The target is a DUF5085 family protein from Streptococcus.

Target sequence: MILETQIQMTHLMMDQVQIRPDELLELFAHTELLPYTEGIYKDGPTIFEMIPTQFDEERQDVTVYIPVISETASTSQLTYLPSLSIDGISQRVLFAEGLDERLYEMKNYIREKGWELQDKLYLVLIPVYDDLFVDLIIPVEK

Starting minibinder sequence: DTPKSLIGNIPAYPEDEFDKFIKEVEEIVEKFKKENNYDGPAEVELYPNIYGDRIAGWFIIVRMQ

A model of the two together, with the target as the first chain:
């Protein structure tokens, strides 16, 4: 089900990395280990910001947002961001089932509404037991 | 009209401050309803961020049906 969705998060650590397409889960795993390796405790889900026009490329730029408990000093690796606010549409999917068909549906929905599609995709990563759910969010300007 | 949702985060509160947590959840829901000119029921999902035996914070999703 497609929803009109807002992300409103406060206190985040941010990093920008380049990955290969098959490295996304490894990147997620690293963010889940931050409390144990760096003493950084998440108070919300890991969020990836990706660039859809790069999906056919061997290397892809990913911005990682890590919601944290409170204002935290920036480091050489992680930049503190006071807030993140995104307006878009969303659809929840299982990561294991792939994202392409859902992204196609969401882009068609935006086109049908006459909204402006930005070249950004947000993945809100939600582990539940052995499953990884993803809220796919495409930002829009109405 | 299309269903709407809000995704956010809430810090953990000590057990003796549970009233503050509940108030923050209620304020988030009411603000989201007001911003969307909505006065119906909202569904709230809360997911704890657990590390070891403690909760560091909460992931909140609000949906208006």
């Amino acid at each position: 089900m497609i929803l009109e969705t807002q992300i409103q998060m406060t206190h985040l650590m941010m990093d920008q990395v380049q990955i290969r397409p098959d490295e996304l889960l490894e990147l997620f795993a690293h963010t889940e280990l931050l409390p144990y390796t760096e003493g950084i405790y998440k108070d919300g889900p890991t969020i990836f910001e990706m660039i859809p026009t790069q999906f056919d490329e061997e290397r892809q730029d990913v911005t990682v947002y890590i919601p944290v408990i409170s204002e935290t000093a920036s480091t050489s690796q992680l930049t503190y961001l006071p807030s993140l606010s995104i307006d878009g549409i969303s659809q929840r999917v299982l990561f294991a089932e792939g994202l392409d068909e859902r992204l196609y549906e969401m882009k068609n929905y935006i086109r049908e509404k006459g909204w402006e599609l930005q070249d950004k995709l947000y993945l809100v990563l939600i582990p539940v037991y052995d499953d990884l759910f993803v809220d796919l969010i495409i930002p829009v300007e109405k | 009209d299309t269903p709407k949702s809000l995704i956010g985060n809430i810090p953990a509160y000590p057990e003796d401050e549970f009233d503050k947590f509940i108030k923050e959840v209620e304020e988030i829901v009411e603000k989201f309803k007001k911003e969307n000119n909505y006065d119906g029921p909202a569904e709230v999902e809360l997911y704890p961020n657990i590390y070891g035996d403690r909760i560091a914070g909460w992931f909140i999703i609000v949906r208006m049906q």

Nothing here is measured in a laboratory: every structure and every outcome is a computed prediction.

The first variant makes Phe32Thr and Asn36Met in the binder's helix, where Phe32 rests against target Gln6 and Asn36 grazes it. Carrying these edits, the binder is predicted to bind far worse than the starting design, which is the current lead. No reliable complex emerges. Threonine may be too small to replace the ring, though the two edits cannot be separated.

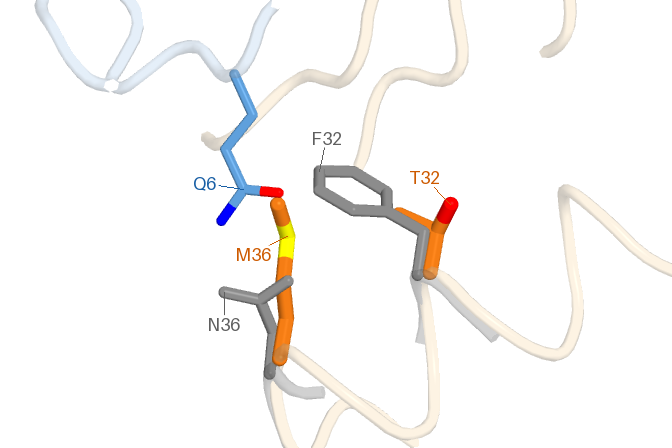
Phe32Thr and Asn36Met near target Gln6, with old side chains gray, new ones orange and target residues blue. Each close-up shows one of several predicted models, with close polar atoms joined by dashes; only those that persist from model to model count as bonds in the text.

Thr2Ser and Phe32Gln alter that ring and a loop threonine that touches target Glu4 and hydrogen-bonds to target Tyr109. If they are introduced, the predicted verdict is impaired binding. Ser2 bonds to target Glu4, Tyr109 and Lys113, but Gln32 only brushes target Gln6 and Gln8. The extra bonds may not repay the lost aromatic packing.

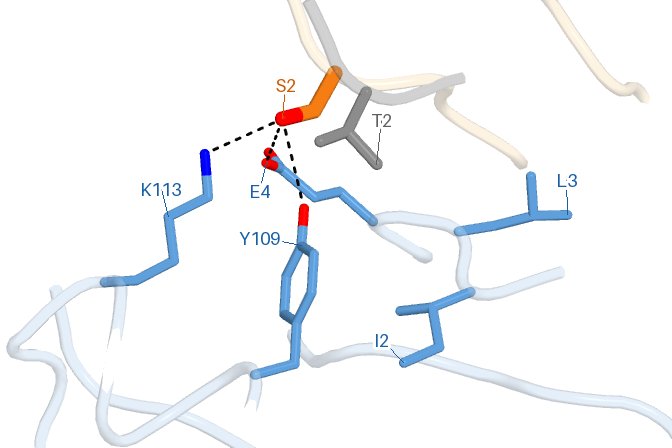
Thr2Ser with target Glu4, Tyr109 and Lys113.

Phe32Asn and Asn36Leu revisit the two helix positions facing target Gln6. What this variant does to predicted binding is reduce it. Neither new residue keeps a steady hold on the target, which suggests that the helix has lost a useful support.

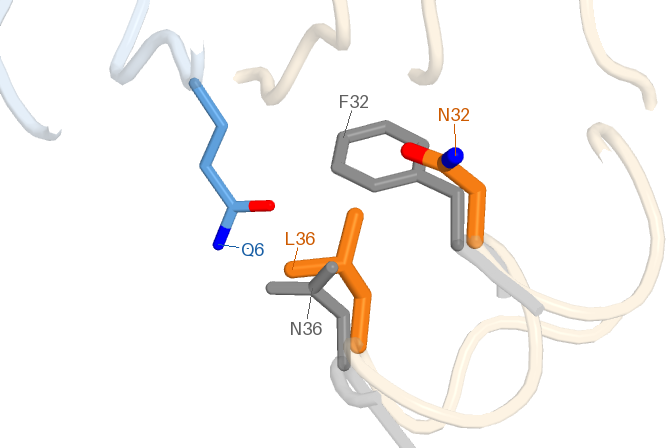
Phe32Asn and Asn36Leu with target Gln6.

Arg54Tyr and Ala56Ile lie in the binder's third strand, where Arg54 has no lasting partner and Ala56 skims target Tyr41, Lys42, Asp43 and Ile69. The pair is computed to be unfavorable for binding. Ile56 settles against target Tyr41 and Ile69 while Tyr54 stays unengaged, so the contacts do not explain the loss.

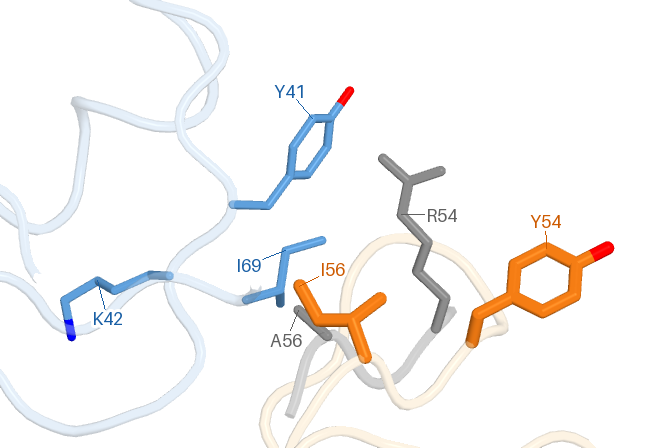
Arg54Tyr and Ala56Ile with target Tyr41, Lys42 and Ile69.

Phe32His replaces the ring over target Gln6, and Asn49His replaces a second-strand residue that lies along target Lys42, Asp43 and Gly44, bonding to the Asp43 backbone. Modeling suggests that the binder loses affinity. His32 hydrogen-bonds to Gln6, but His49 keeps only Lys42. A poorer fit to this target loop, or the missing phenylalanine, may be responsible.

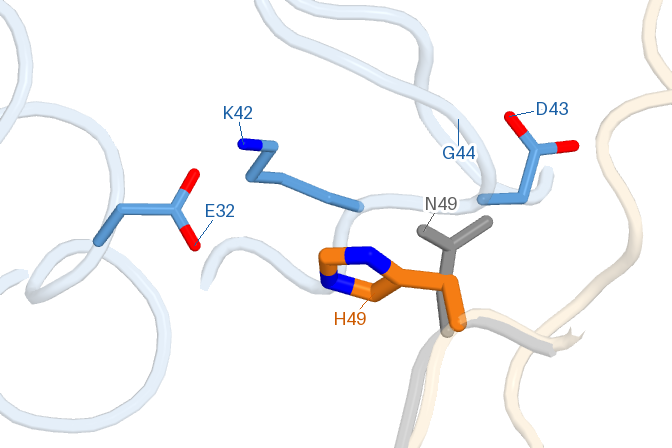
Asn49His with target Lys42, Asp43 and Gly44.

Lys4Phe and Glu35Thr change a first-strand lysine salt-bridged to target Glu4 and a helix glutamate lightly touching target Gln6. The binder bearing them is expected to engage the target far less tightly than the current lead. Its placement is uncertain, but phenylalanine cannot form the salt bridge, a plausible cost.

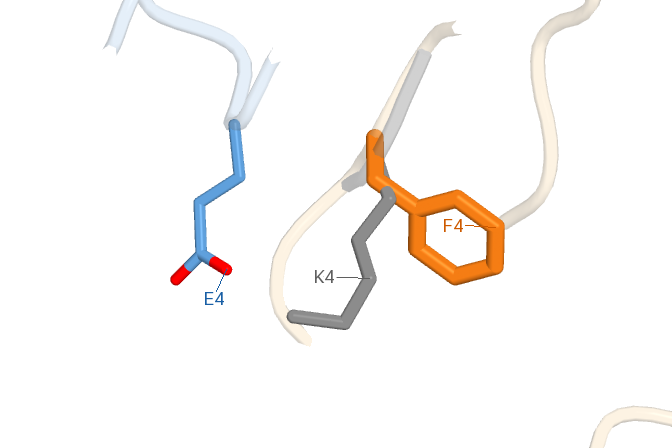
Lys4Phe with target Glu4.

Glu24Lys affects a helix position without steady target contact, and Asn49Glu the residue lining target Lys42 to Gly44. Carrying both, the binder is predicted to bind much like the current lead, which stays in place. Glu49 covers the same three residues without the bond to the Asp43 backbone, suggesting that this bond is dispensable.

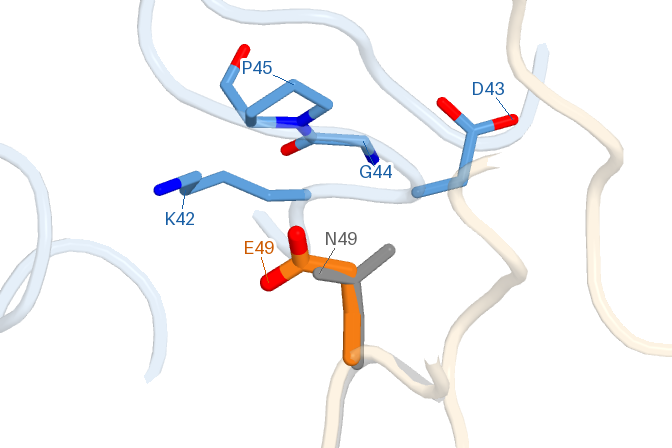
Asn49Glu with target Lys42, Asp43, Gly44 and Pro45.

The next variant combines Ser5Asn and Phe59Lys. First-strand Ser5 pairs with the backbone of target Glu4 and Gln6 and bonds to Thr5, while third-strand Phe59 leans on target Pro45 and Ile126. If these edits are made, binding is expected to suffer. Asn5 keeps those bonds and adds packing on target Leu3 and Thr5. Lys59 gains a salt bridge to target Asp135 but approaches target Arg92, and binder Lys4 loses its own bridge. Placing a charge on a hydrophobic patch near a like charge may outweigh the gains.

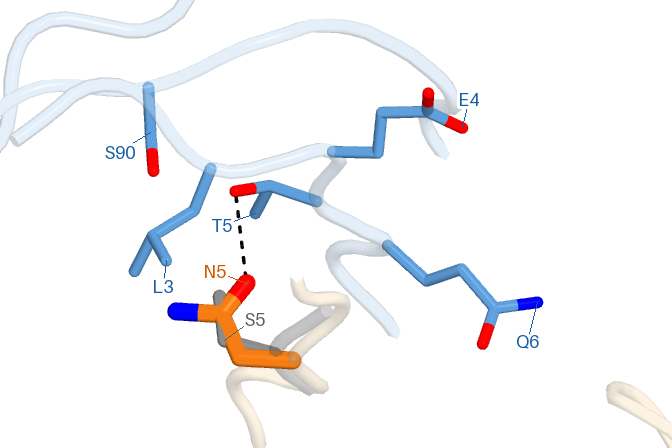
Ser5Asn with target Leu3, Glu4, Thr5 and Gln6.

Ile7His comes with Pro41Glu. Binder Ile7, in the first strand, sits against target Thr5, Ile7 and Asp135 and pairs with the backbone of Gln6 and Gln8, whereas binder Pro41 occupies a loop without steady target contact. What this variant does to predicted binding is improve it, and both edits pass into the current lead. His7 keeps the backbone pairing, nestles against target Thr5, Ile7 and Val124, and hydrogen-bonds to Asp135. Glu41 remains unengaged. Histidine plausibly suits this partly polar site by offering both a flat ring and a donor for the carboxylate, although its effect is not isolated. Binder Tyr47 also gains a bond to target Arg92, but it does so in some losing variants too.

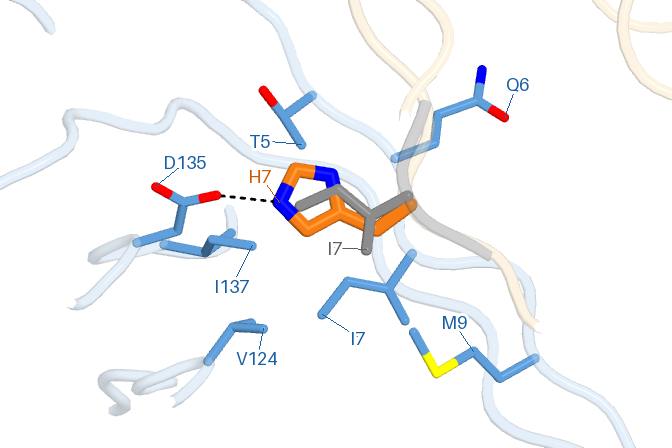
Ile7His with target Thr5, Ile7, Val124 and Asp135.

Lys4Gly and Phe32Tyr alter the partners of target Glu4 and Gln6, respectively. Together they are computed to be strongly unfavorable for binding. Tyr32 still covers Gln6, but Gly4 scarcely meets target Leu3 and Glu4. The salt bridge is gone, and flexible glycine may also loosen the strand.

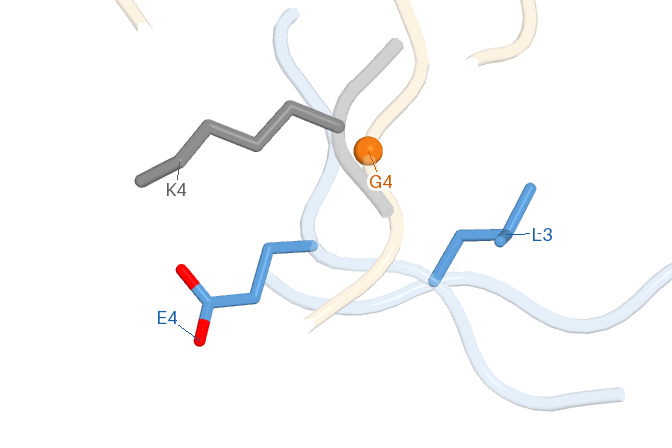
Lys4Gly with target Leu3 and Glu4.

Glu35Arg and Ala56Gly change two marginal contacts, one with target Gln6 and the other with target Tyr41 to Asp43 and Ile69. Modeling suggests that affinity falls. Arg35 hydrogen-bonds to Gln6, while Gly56 no longer reaches Tyr41. These small shifts explain little, though glycine could again be destabilizing a strand.

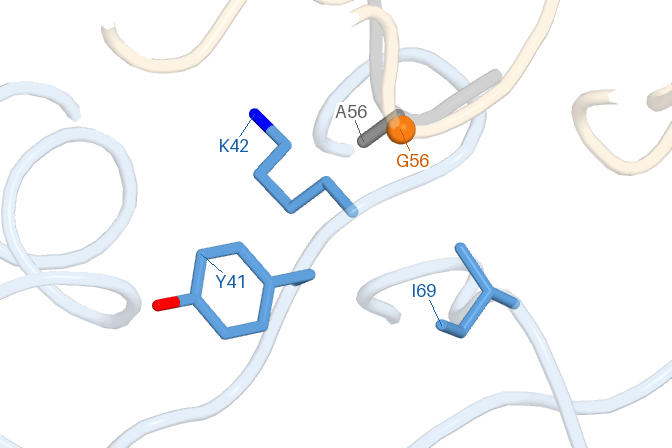
Ala56Gly with target Tyr41, Lys42 and Ile69.

Ile10Val shortens a first-strand residue that grazes target Asp43, and Tyr47Ala a second-strand residue that bonds to target Arg92 and rests on Ile126. The binder bearing them is predicted to engage the target far less tightly than the current lead. No dependable binding arrangement appears. Alanine offers neither ring nor hydroxyl, a likely cost, but the valine may contribute.

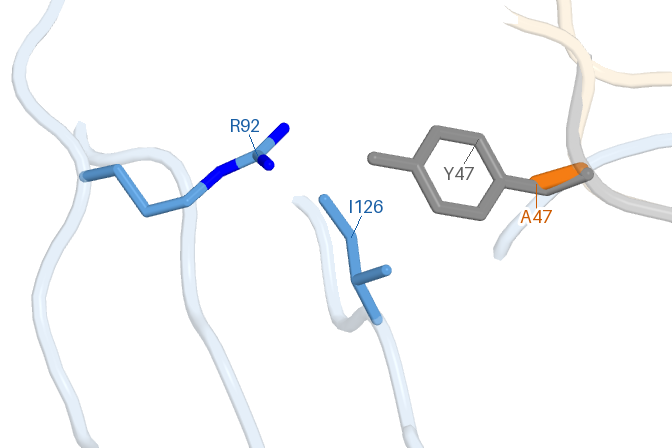
Tyr47Ala laid onto the earlier design's pose, with target Arg92 and Ile126.

Lys4Tyr and Phe59Asp replace the partner of target Glu4 and the ring that now spans target Met9, Pro45, Val124 and Ile126. Carrying them, the binder is expected to bind far worse than the current lead. The complex cannot be placed with confidence. Burying a carboxylate among nonpolar residues is probably costly, and tyrosine cannot supply the salt bridge.

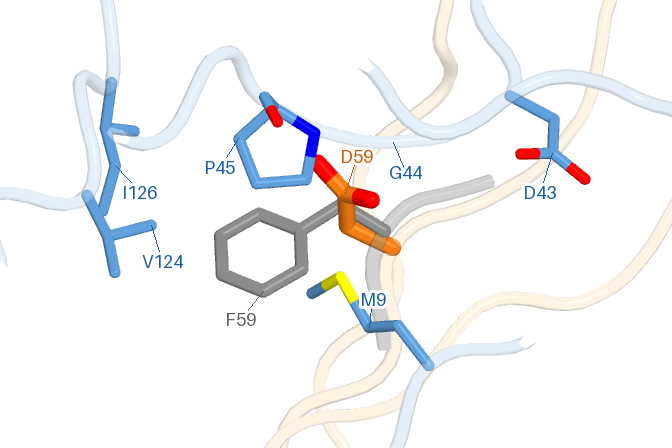
Phe59Asp laid onto the earlier design's pose, with target Met9, Pro45, Val124 and Ile126.

Leu6Phe and Asn9Asp both fall in the first strand. Leu6 lies against target Gln6 and Gln8, while Asn9 touches target Met9 and bonds to Asp43 and the Thr10 backbone. If they are introduced, the predicted verdict is severe impairment. No trustworthy contacts can be read, but Asp9 would probably repel target Asp43, and the larger Phe6 might crowd its site.

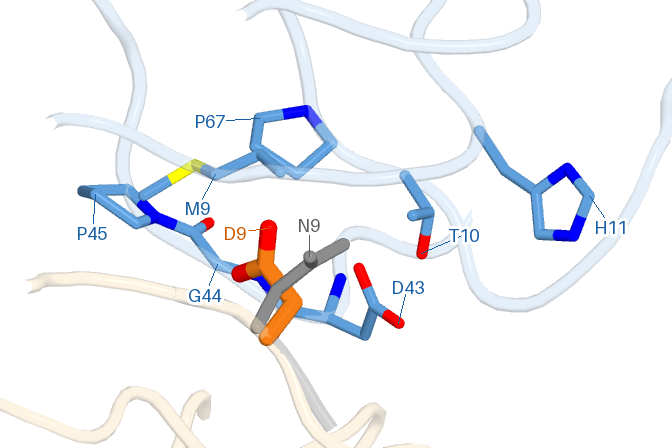
Asn9Asp laid onto the earlier design's pose, with target Met9, Thr10 and Asp43.

Ile10Val returns with Glu35Ile, at positions that only brush target Asp43 and Gln6. What this variant does to predicted binding is reduce it sharply. No reliable pose results, and such faint original contacts do not explain why. An effect on the binder's own fold is possible.

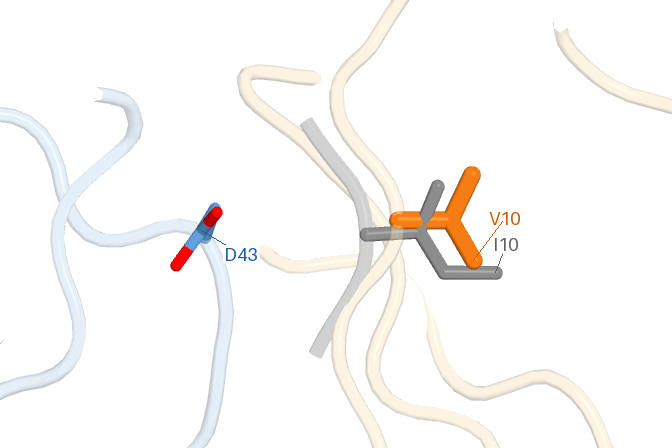
Ile10Val laid onto the earlier design's pose, with target Asp43.

Ser5Gln and Pro11Ser sit toward opposite ends of the first strand, where Ser5 bonds to target Glu4, Thr5 and Gln6 and Pro11 skims target Asp43 and Ile69. The pair is computed to be favorable for binding, and both edits join the current lead. Gln5 keeps the existing bonds, lies against target Leu3 and Thr5, and adds a bond to target Ser90. Ser11 touches target Ile69 and bonds to its backbone and to Asp43. Glutamine's reach and serine's ability to donate hydrogen bonds, which proline lacks, may both help.

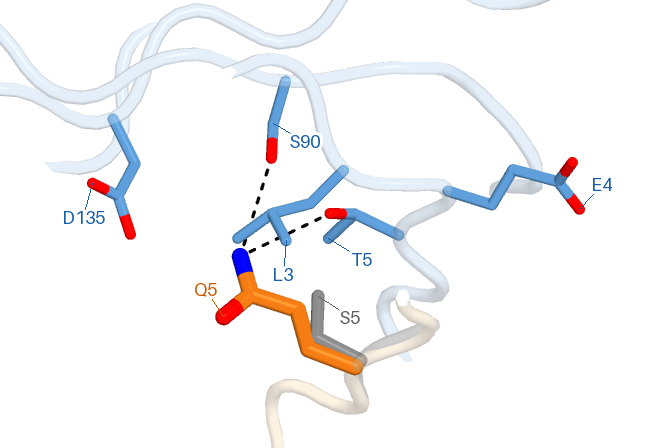
Ser5Gln with target Leu3, Thr5 and Ser90.

Pro3Asp changes a loop residue that rests on target Leu3 and pairs with the Glu4 backbone, while His7Ile reverts the partner of target Asp135. Modeling suggests a large loss of affinity, and the binder finds no convincing position. Isoleucine cannot hydrogen-bond to Asp135, but the starting design accommodates it, so losing the rigid, nonpolar proline probably matters as well.

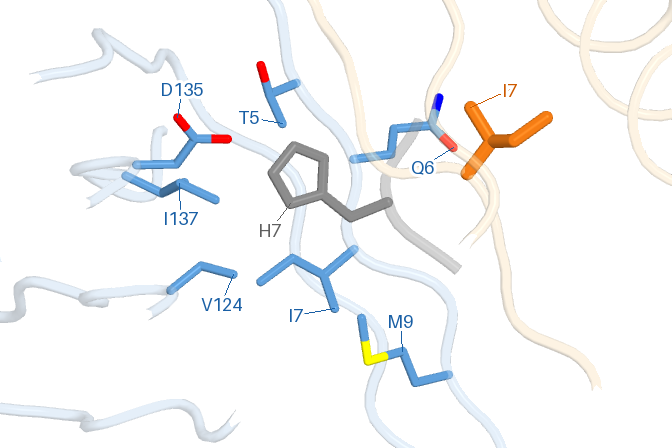
His7Ile laid onto the earlier design's pose, with target Thr5, Ile7, Val124 and Asp135.

The best design carries Ser5Gln, Ile7His, Pro11Ser and Pro41Glu. It is predicted to bind far better than the start, with a confidently modeled interface.

Final sequence: DTPKQLHGNISAYPEDEFDKFIKEVEEIVEKFKKENNYDGEAEVELYPNIYGDRIAGWFIIVRMQ

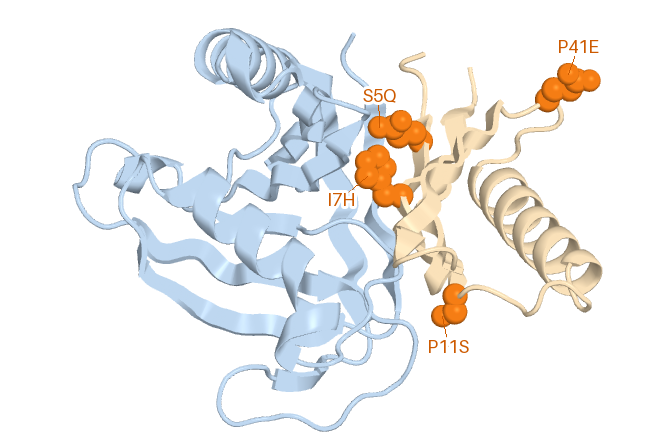
The final complex, with the target pale blue, the binder pale orange and the side chains that differ from the start as orange spheres.

The predictions favor a binder whose residues 3, 5 and 7 pair with the backbone of target Glu4, Gln6 and Gln8. Along this stretch they favor proline at 3 against target Leu3, leucine at 6 over the two target glutamines, and hydrogen-bonding side chains matched to polar target residues: glutamine at 5 for Ser90, histidine at 7 for Asp135, and asparagine at 9 and serine at 11 for Asp43. On the other strands, they favor phenylalanine at 59 on the target's hydrophobic patch, glutamate at 45 and tyrosine at 47 facing target Arg92, and asparagine or glutamate at 49 along the target's Lys42 to Gly44 loop.

Because the edits come in pairs, each preference is an inference. The predictions argue against charge at binder position 59, acids at 3 or 9, and glycine in the strands. Every variant replacing binder Lys4, Ile10, Phe32, Glu35 or Ala56 also fares worse, so these are best retained even though none is a main contact in the final complex.